# Changing a minibinder against a UBC core domain-containing protein

The target was a UBC core domain-containing protein from Mesangiospermae, possibly just one domain of it.

Target sequence: MTLGSGGSSVVVPRNFRLLEELERGEKGIGDGTVSYGMDDGDDIYMRSWTGTIIGPHNTVHEGRIYQLKLFCDKDYPEKPPTVRFHSRVNMTCVSHETGVVEPKKFGILANWQREYTMEDILVQLKKEMASSHNRKLVQPPEGSYF

Starting minibinder: MSAEELKRYIIEILEEIKELVDDNDGVFDDDFEDMIDEQLDYLQNHPIDNEDLLERAREYFERILEYVKRRQ

Modelled complex:
Amino acid sequence: MTLGSGGSSVVVPRNFRLLEELERGEKGIGDGTVSYGMDDGDDIYMRSWTGTIIGPHNTVHEGRIYQLKLFCDKDYPEKPPTVRFHSRVNMTCVSHETGVVEPKKFGILANWQREYTMEDILVQLKKEMASSHNRKLVQPPEGSYF
Amino acid sequence: MSAEELKRYIIEILEEIKELVDDNDGVFDDDFEDMIDEQLDYLQNHPIDNEDLLERAREYFERILEYVKRRQ
């Protein structure tokens, strides 16, 4: 028997959802190895965001700081944001040409649910860096960008 | 302000935004109008007692009101 929490059907609309995420990001997330914030505090559409991931220990990513762009279009959170690494990274789910996290290759984007957040995306990307597929992949020089 | 007072104030801001948008036909697209309507409906029909969130919302919707006033 699972202790599901699916009894509530309150749907938080896009802009209040993004305001909730903004407040959460400002308060600080967990151990501080992922963070995000809105690019322009005056952006009335709250579309453009920057995320940061600190590369996990015991990987080739260790000690590197990765900057990512997340774009929450008008249909967020019904559809996921577009996610693109600005800092160069070699990961199986990231386009070598553009830095885009390819939805078909990254489970949370491939099987998106409206309850998922930008924090969830960043946490899962950090976990993916430590996967057997990615933990030892040769990386581009630190400080290079797409 | 208390959460109740903040919520009421935000509703007044959204109603003013909606009036200005309605008075300026063709200036704002349907996506903008839908955004305003969705937020107003949410506030009117759902309790929110998180004062920090409501303070963020107040700041945000005041910026939207300023944006709309500059476009009329």
């Amino acid at each position: 028997m699972t202790l599901g929490s699916g009894g509530s059907s309150v749907v938080v609309p896009r802009n209040f959802r993004l305001l909730e995420e903004l407040e959460r990001g400002e308060k600080g997330i967990g151990d501080g190895t992922v963070s995000y914030g809105m690019d322009d505090g005056d952006d009335i559409y709250m579309r453009s965001w920057t995320g940061t991931i600190i590369g996990p220990h015991n990987t080739v990513h260790e000690g590197r700081i990765y900057q990512l762009k997340l774009f929450c279009d008008k249909d967020y959170p019904e559809k996921p944001p577009t996610v693109r690494f600005h800092s160069r990274v070699n990961m199986t789910c990231v386009s070598h040409e553009t830095g885009v996290v390819e939805p078909k290759k990254f489970g949370i984007l491939a099987n998106w649910q409206r309850e998922y957040t930008m924090e969830d995306i960043l946490v899962q990307l950090k976990k993916e860096m430590a996967s057997s597929h990615n933990r030892k992949l040769v990386q581009p020089p630190e400080g290079s960008y797409f | 302000m208390s959460a109740e007072e903040l919520k009421r104030y935000i509703i007044e801001i959204l109603e003013e935004i909606k009036e200005l948008v309605d008075d300026n036909d063709g200036v704002f697209d349907d996506d903008f109008e839908d955004m305003i309507d969705e937020q107003l409906d949410y506030l009117q029909n759902h309790p929110i007692d998180n004062e920090d969130l409501l303070e963020r919302a107040r700041e945000y919707f005041e910026r939207i009101l300023e944006y709309v006033k500059r476009r009329q």

All structures here were computer models, and every binding outcome was predicted from them rather than measured.

## The binder's third helix and the target's helical face

Round 1 introduced R56L, which increased the binder's predicted affinity. Arg56, on the binder's third helix, had formed a salt bridge with the target's Glu26, whereas leucine rested against the target's Leu22 and Glu23. Covering Leu22 and the carbon stem of Glu23 was probably worth more than an ion pair competing with water. Elsewhere, the binder's Asp31 lost its salt bridge to the target's Lys74. The variant became the parent, the best design so far and the basis for the next changes.

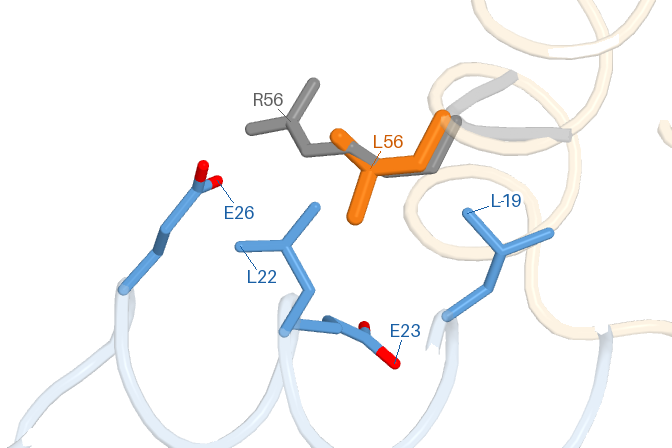
R56L beside the target's Leu22, Glu23 and Glu26, with the old side chain gray, the new one orange and target residues blue. Each close-up shows one of several predicted models, with close polar atoms joined by dashes; some don't hold up in repeat predictions, and the text doesn't count them.

In round 2, the E38S/D52N/L53K variant looked like a far worse binder than the parent in the model, and was dropped. Binder position 38 only grazed the target's Pro13, before and after. Asn52 gave up the aspartate's salt bridge with the target's Lys27, and Lys53 gained one with the target's Glu20 but lost the leucine's contact with Leu19. The binder's Gln39 and Asn50 also lost hydrogen bonds. Replacing nonpolar cover with a charge was a plausible cause, though the three changes could not be separated.

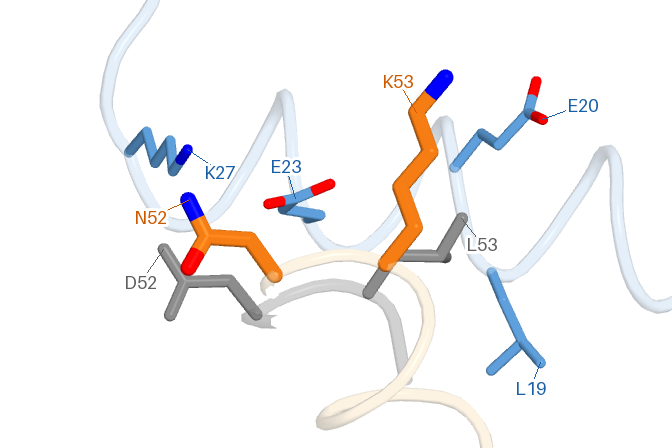
L53K and D52N near the target's Leu19, Glu20, Glu23 and Lys27.

## Around the target's Asn15 and the nearby loops

Round 3 tested M35V, which was predicted to be affinity-reducing and was discarded. Met35, on the binder's second helix, had lain against the target's Asn15 and Tyr45, while the shorter valine hardly reached Asn15. Lost contact may have contributed, but the cost could also have been particular to valine, which branches close to the backbone and suits helices poorly.

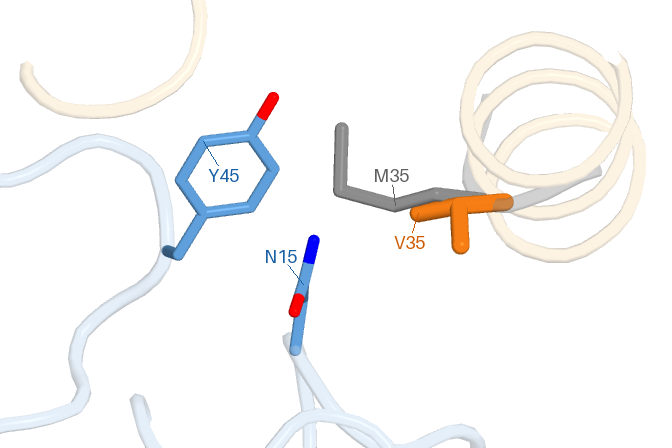
M35V with the target's Asn15 and Tyr45.

In round 4, R63N seemed to leave modeled complex formation unaffected, so the parent stayed. Arg63, on the binder's third helix, had made a hydrogen bond to the backbone of the target's Gly41 and a salt bridge with its Asp42. Asparagine merely brushed those loop residues. The arginine's bonds apparently added little net stability, as is common for polar groups that water can satisfy instead.

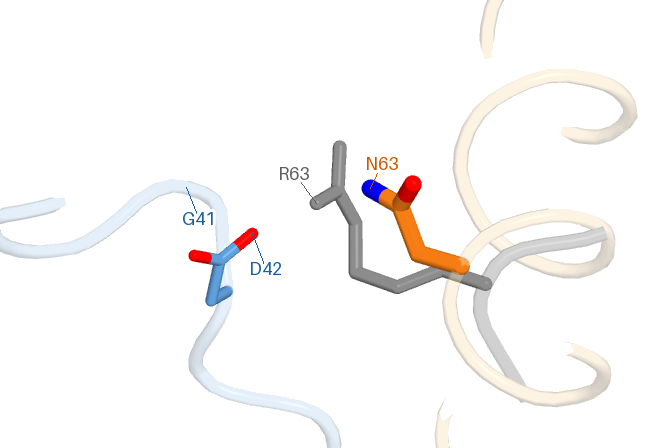
R63N beside the target's Gly41 and Asp42.

Under D31S/I48M/Y60M, in round 5, predicted affinity moved sharply downward, and the variant was rejected. It could not be placed reliably on the target, so only the old contacts were informative. In the parent, Asp31 had no stable contact and Ile48 leaned on the target's Phe16. Tyr60 nestled among the target's Asn15, Leu19, Ile44 and Met46, hydrogen bonding to Asn15 and the Ile44 backbone. Methionine has neither a ring nor a comparable hydrogen-bonding group, which made Y60M a reasonable but unproven suspect.

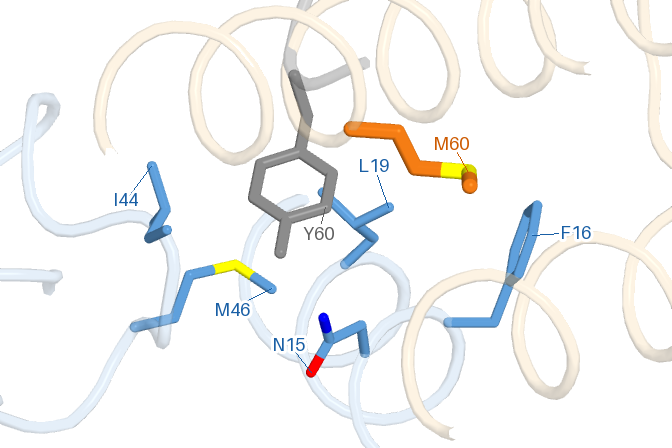
Y60M laid onto the parent's pose, among the target's Asn15, Phe16, Leu19, Ile44 and Met46.

The D31E change in round 6 did not appreciably alter predicted affinity and was not kept. Glutamate, one carbon longer than aspartate, reached from the binder's second helix to form a salt bridge with the target's Lys74, where the parent had no lasting contact. The new ion pair evidently brought little by itself.

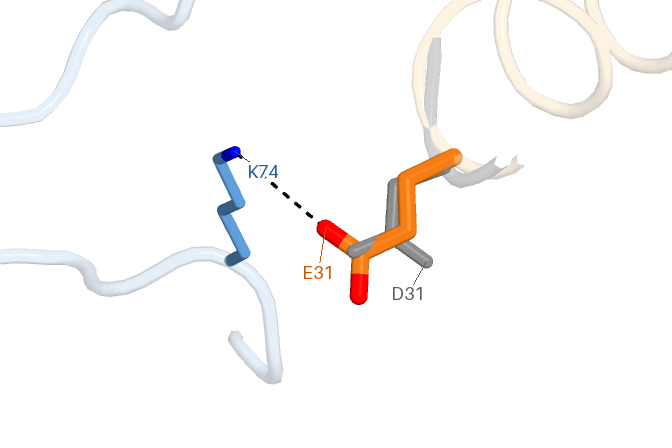
D31E with the target's Lys74.

Round 7 tried D31K, which looked like neither a better nor a worse binder in the prediction, leaving the parent in place. Unlike the aspartate, Lys31 lay against the target's Lys74, despite their matching charges. Similar outcomes for opposite charges suggested that charge mattered little at this position.

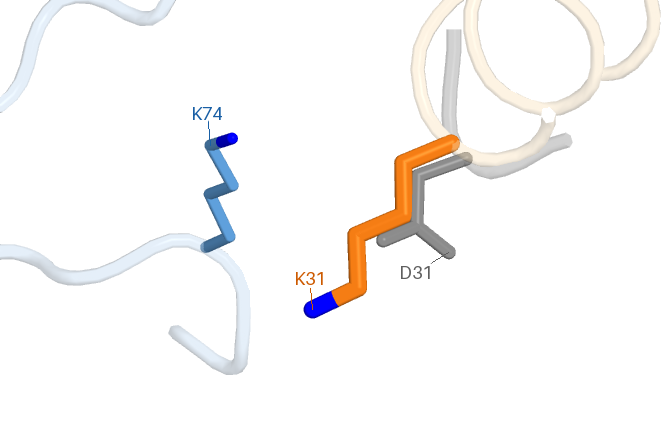
D31K with the target's Lys74.

Round 8 combined D31E/F32I/Y60H, and the prediction classed the set as affinity-enhancing. The binder's Glu31 formed the salt bridge with the target's Lys74 and also touched Tyr45. On the second helix, Ile32 sat against the target's Tyr45, whereas Phe32 had contacted Ile44. His60 retained the tyrosine's hydrogen bond to the target's Asn15 and its fit against Leu19, Ile44 and Met46, but lost the bond to the Ile44 backbone. The binder's Gln39 gained a hydrogen bond to Asn15.

Since D31E alone had been neutral, the gain probably involved F32I, Y60H or the combination. A smaller polar ring at least appeared able to take the tyrosine's place. This variant became the parent, carrying all three changes along with R56L.

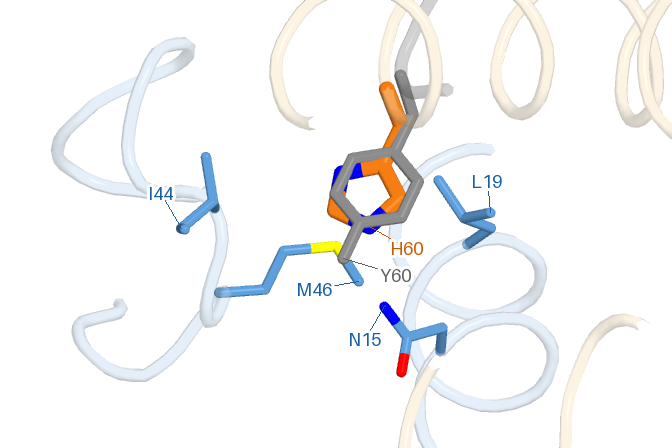
Y60H among the target's Asn15, Leu19, Ile44 and Met46.

## The binder's second helix and the loop after it

In round 9, Q39M/P47D/N50S seemed to disfavor modeled complex formation relative to the new parent, and was set aside. Gln39 had hydrogen bonded to the target's Asn15 and Phe16 backbone. Methionine stayed against Pro13 and Phe16 but lost those bonds, and the binder's Leu43 and Ala57 slipped off Phe16. In the binder's loop, position 47 made no stable contact either way, and Ser50 preserved the asparagine's hydrogen bond to the target's Glu23. This round alone could not show which change was responsible.

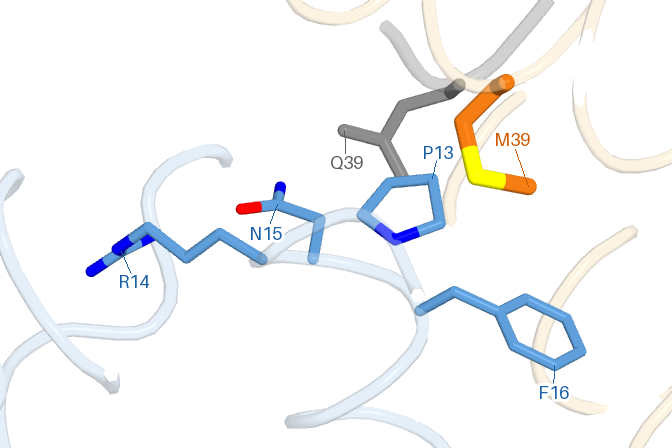
Q39M beside the target's Pro13, Arg14, Asn15 and Phe16.

Under M35S/H46A/P47D, in round 10, predicted affinity hardly moved, and the parent was retained. Ser35 lost the methionine's contact with the target's Asn15, Ala46 kept only a trace of the histidine's contact with the target's Val10, and Asp47 had no steady partner. Meanwhile, the binder's Asp29 gained a hydrogen bond to the target's Tyr45, and its Glu31 paired with the target's Arg14. These gains may have offset the losses. Tolerance of serine also suggested that short reach was not the whole explanation for valine's result at position 35.

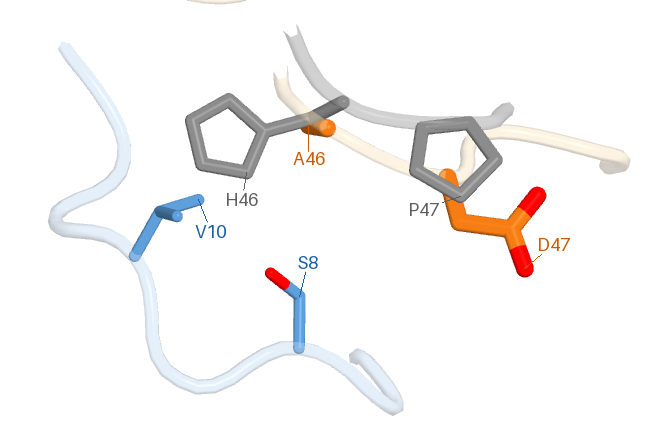
H46A and P47D near the target's Ser8 and Val10.

Round 11 isolated P47D, which did not noticeably alter predicted affinity and was not adopted. Neither proline nor aspartate at this binder loop position engaged the target steadily. Its neutrality made it an unlikely sole cause of the decline in round 9.

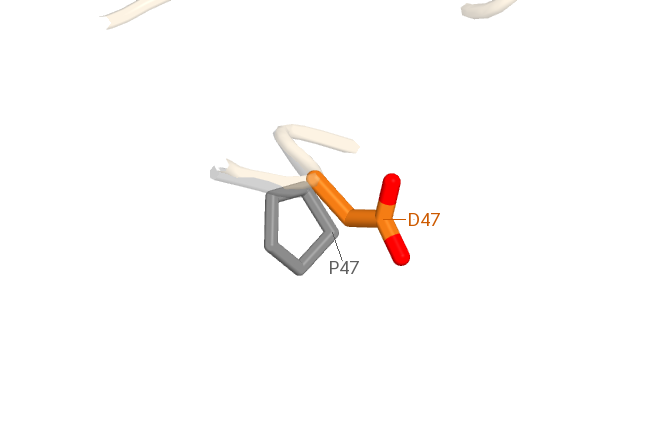
P47D, with no target residue close enough to be drawn.

In round 12, the modeled Q39M/P47D/D49Q variant looked about as good a binder as the parent, which stayed. Met39 again lay against the target's Pro13 and Phe16 without the glutamine's hydrogen bonds, and binder loop positions 47 and 49 had no steady contacts before or after. Those bonds therefore appeared dispensable here. Comparison with round 9 cast suspicion on N50S, or implied some compensation by D49Q, but the contacts did not explain the difference.

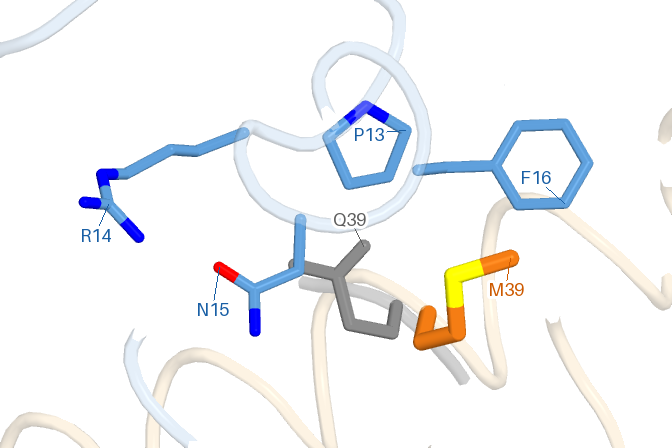
Q39M with the target's Pro13, Arg14, Asn15 and Phe16.

## Along the binder's third helix and the edges of the interface

Round 13 brought M35S/R63N/K69R, which was predicted to be affinity-neutral and was not carried forward. Ser35 only skimmed the target's Asn15, Asn63 gave up the arginine's bonds to the target's Gly41 and Asp42, and binder position 69 remained without a stable contact. The binder's Gln39 and His60 also lost their hydrogen bonds to Asn15. As in round 10, new contacts from the binder's Asp29 and Glu31 to the target's Tyr45 and Arg14 may have compensated.

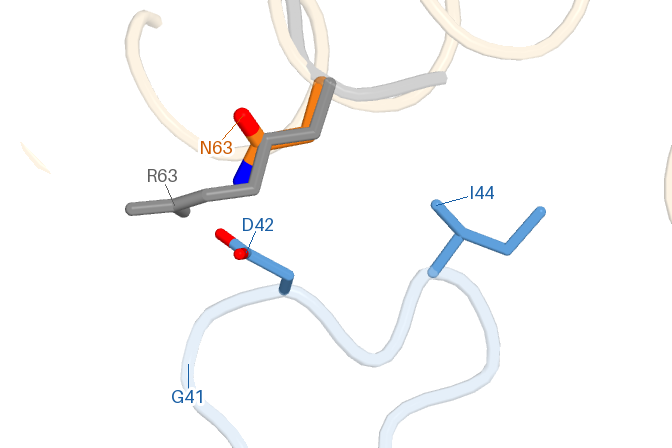
R63N near the target's Gly41, Asp42 and Ile44.

In round 14, E31D/L53T/L56I seemed to strongly disfavor modeled complex formation, and was rejected. The shorter Asp31 lost the salt bridge with the target's Lys74. Thr53 no longer reached the target's Leu19 and only grazed Glu20 and Glu23, while Ile56 kept the leucine's contacts with Leu22 and Glu23. The binder's Ile32 also came away from the target's Tyr45.

As in round 2, a large predicted loss accompanied the removal of Leu53, suggesting that its cover of the target's Leu19 mattered. Neither round isolated it, however, and placing two β-branched residues in the third helix may have added a cost here.

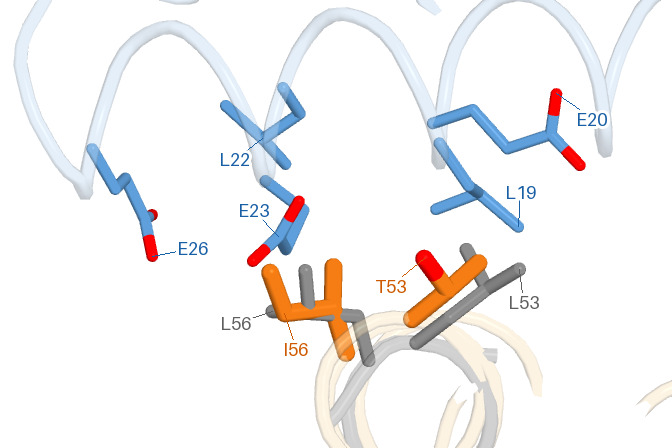
L56I and L53T facing the target's Leu19, Glu20, Leu22, Glu23 and Glu26.

Under D23K/Q39M/D52R, in round 15, predicted affinity stayed about level, so the parent remained. Position 23, on the binder's first helix, had no steady target contact with either charge, and Met39 behaved as before. The binder's Asp52 had paired with the target's Lys27 while sitting near the like-charged Glu23. Arginine instead lay along Glu23 and paired with the target's Glu26. With both charges on offer, this patch apparently accommodated either partner.

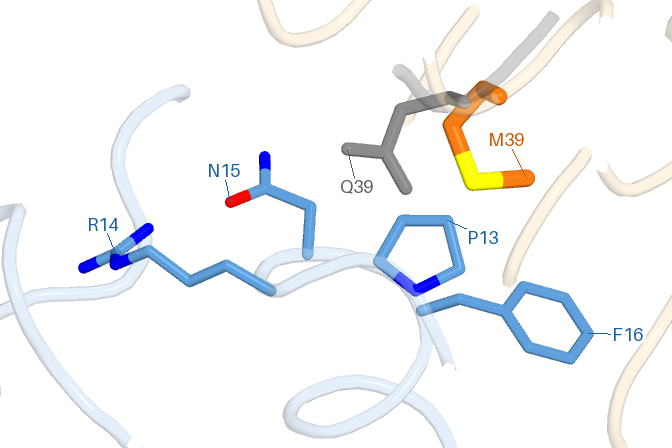
Q39M next to the target's Pro13, Arg14, Asn15 and Phe16.

In round 16, the I32F/L56F/R63Q changes left predicted affinity essentially unaltered and were not kept. Phe32 made only glancing contact with the target's Ile44 and Tyr45, in place of the isoleucine's fit against Tyr45. Phe56 covered the target's Leu22 and Glu23 and extended to Glu26. Gln63 kept the hydrogen bond to the target's Gly41 backbone but lost the salt bridge with Asp42. Position 56 seemed to have room for a larger nonpolar group, though offsetting effects were possible.

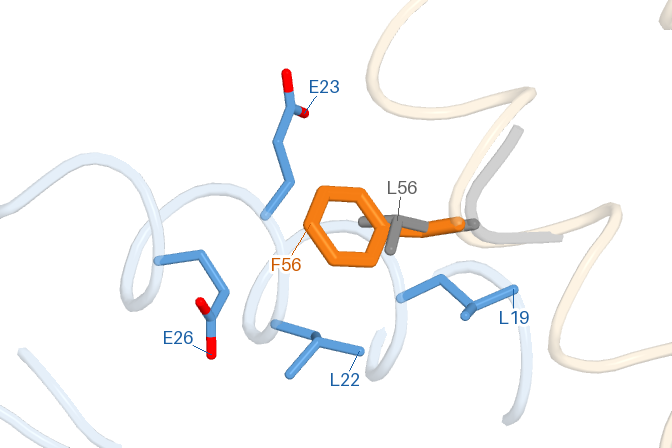
L56F with the target's Leu19, Leu22, Glu23 and Glu26.

## The whole interface

The best design was the round 8 parent, D31E/F32I/R56L/Y60H. It was predicted to bind far better than the starting design, with a confidently modeled interface.

Final sequence: MSAEELKRYIIEILEEIKELVDDNDGVFDDEIEDMIDEQLDYLQNHPIDNEDLLELAREHFERILEYVKRRQ

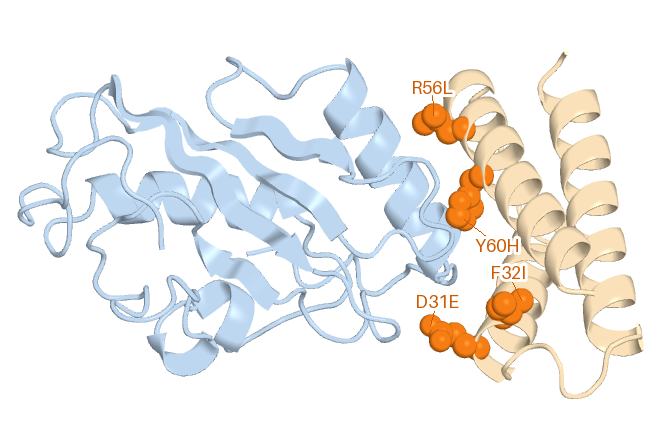
The final complex, with the target pale blue, the binder pale orange and the side chains that differ from the start as orange spheres.

The predictions favored nonpolar cover of the target's helical face. The binder's Gln39, Tyr42, Leu43, Ile48, Ala57 and Phe61 surrounded the target's Phe16, although most were never varied. Leu53 covered the target's Leu19, and Leu56, the only change shown to help by itself, covered Leu22. At binder position 60, the models favored a ring capable of hydrogen bonding, set among the target's Asn15, Leu19, Ile44 and Met46. The binder's nonpolar Ile32, Ile64 and Tyr67 extended the interface over the target's Tyr45 and Ile44.

The predictions were largely indifferent to the salt bridges at binder positions 31, 52 and 63, and accepted methionine at 39 in some combinations. They argued against valine at 35 and, less certainly because other changes came along, against a charged or small polar residue at 53, methionine at 60 and serine at 50. Overall, they favored well-fitted nonpolar contact around the target's Phe16, Leu19 and Leu22 over additional charge pairs.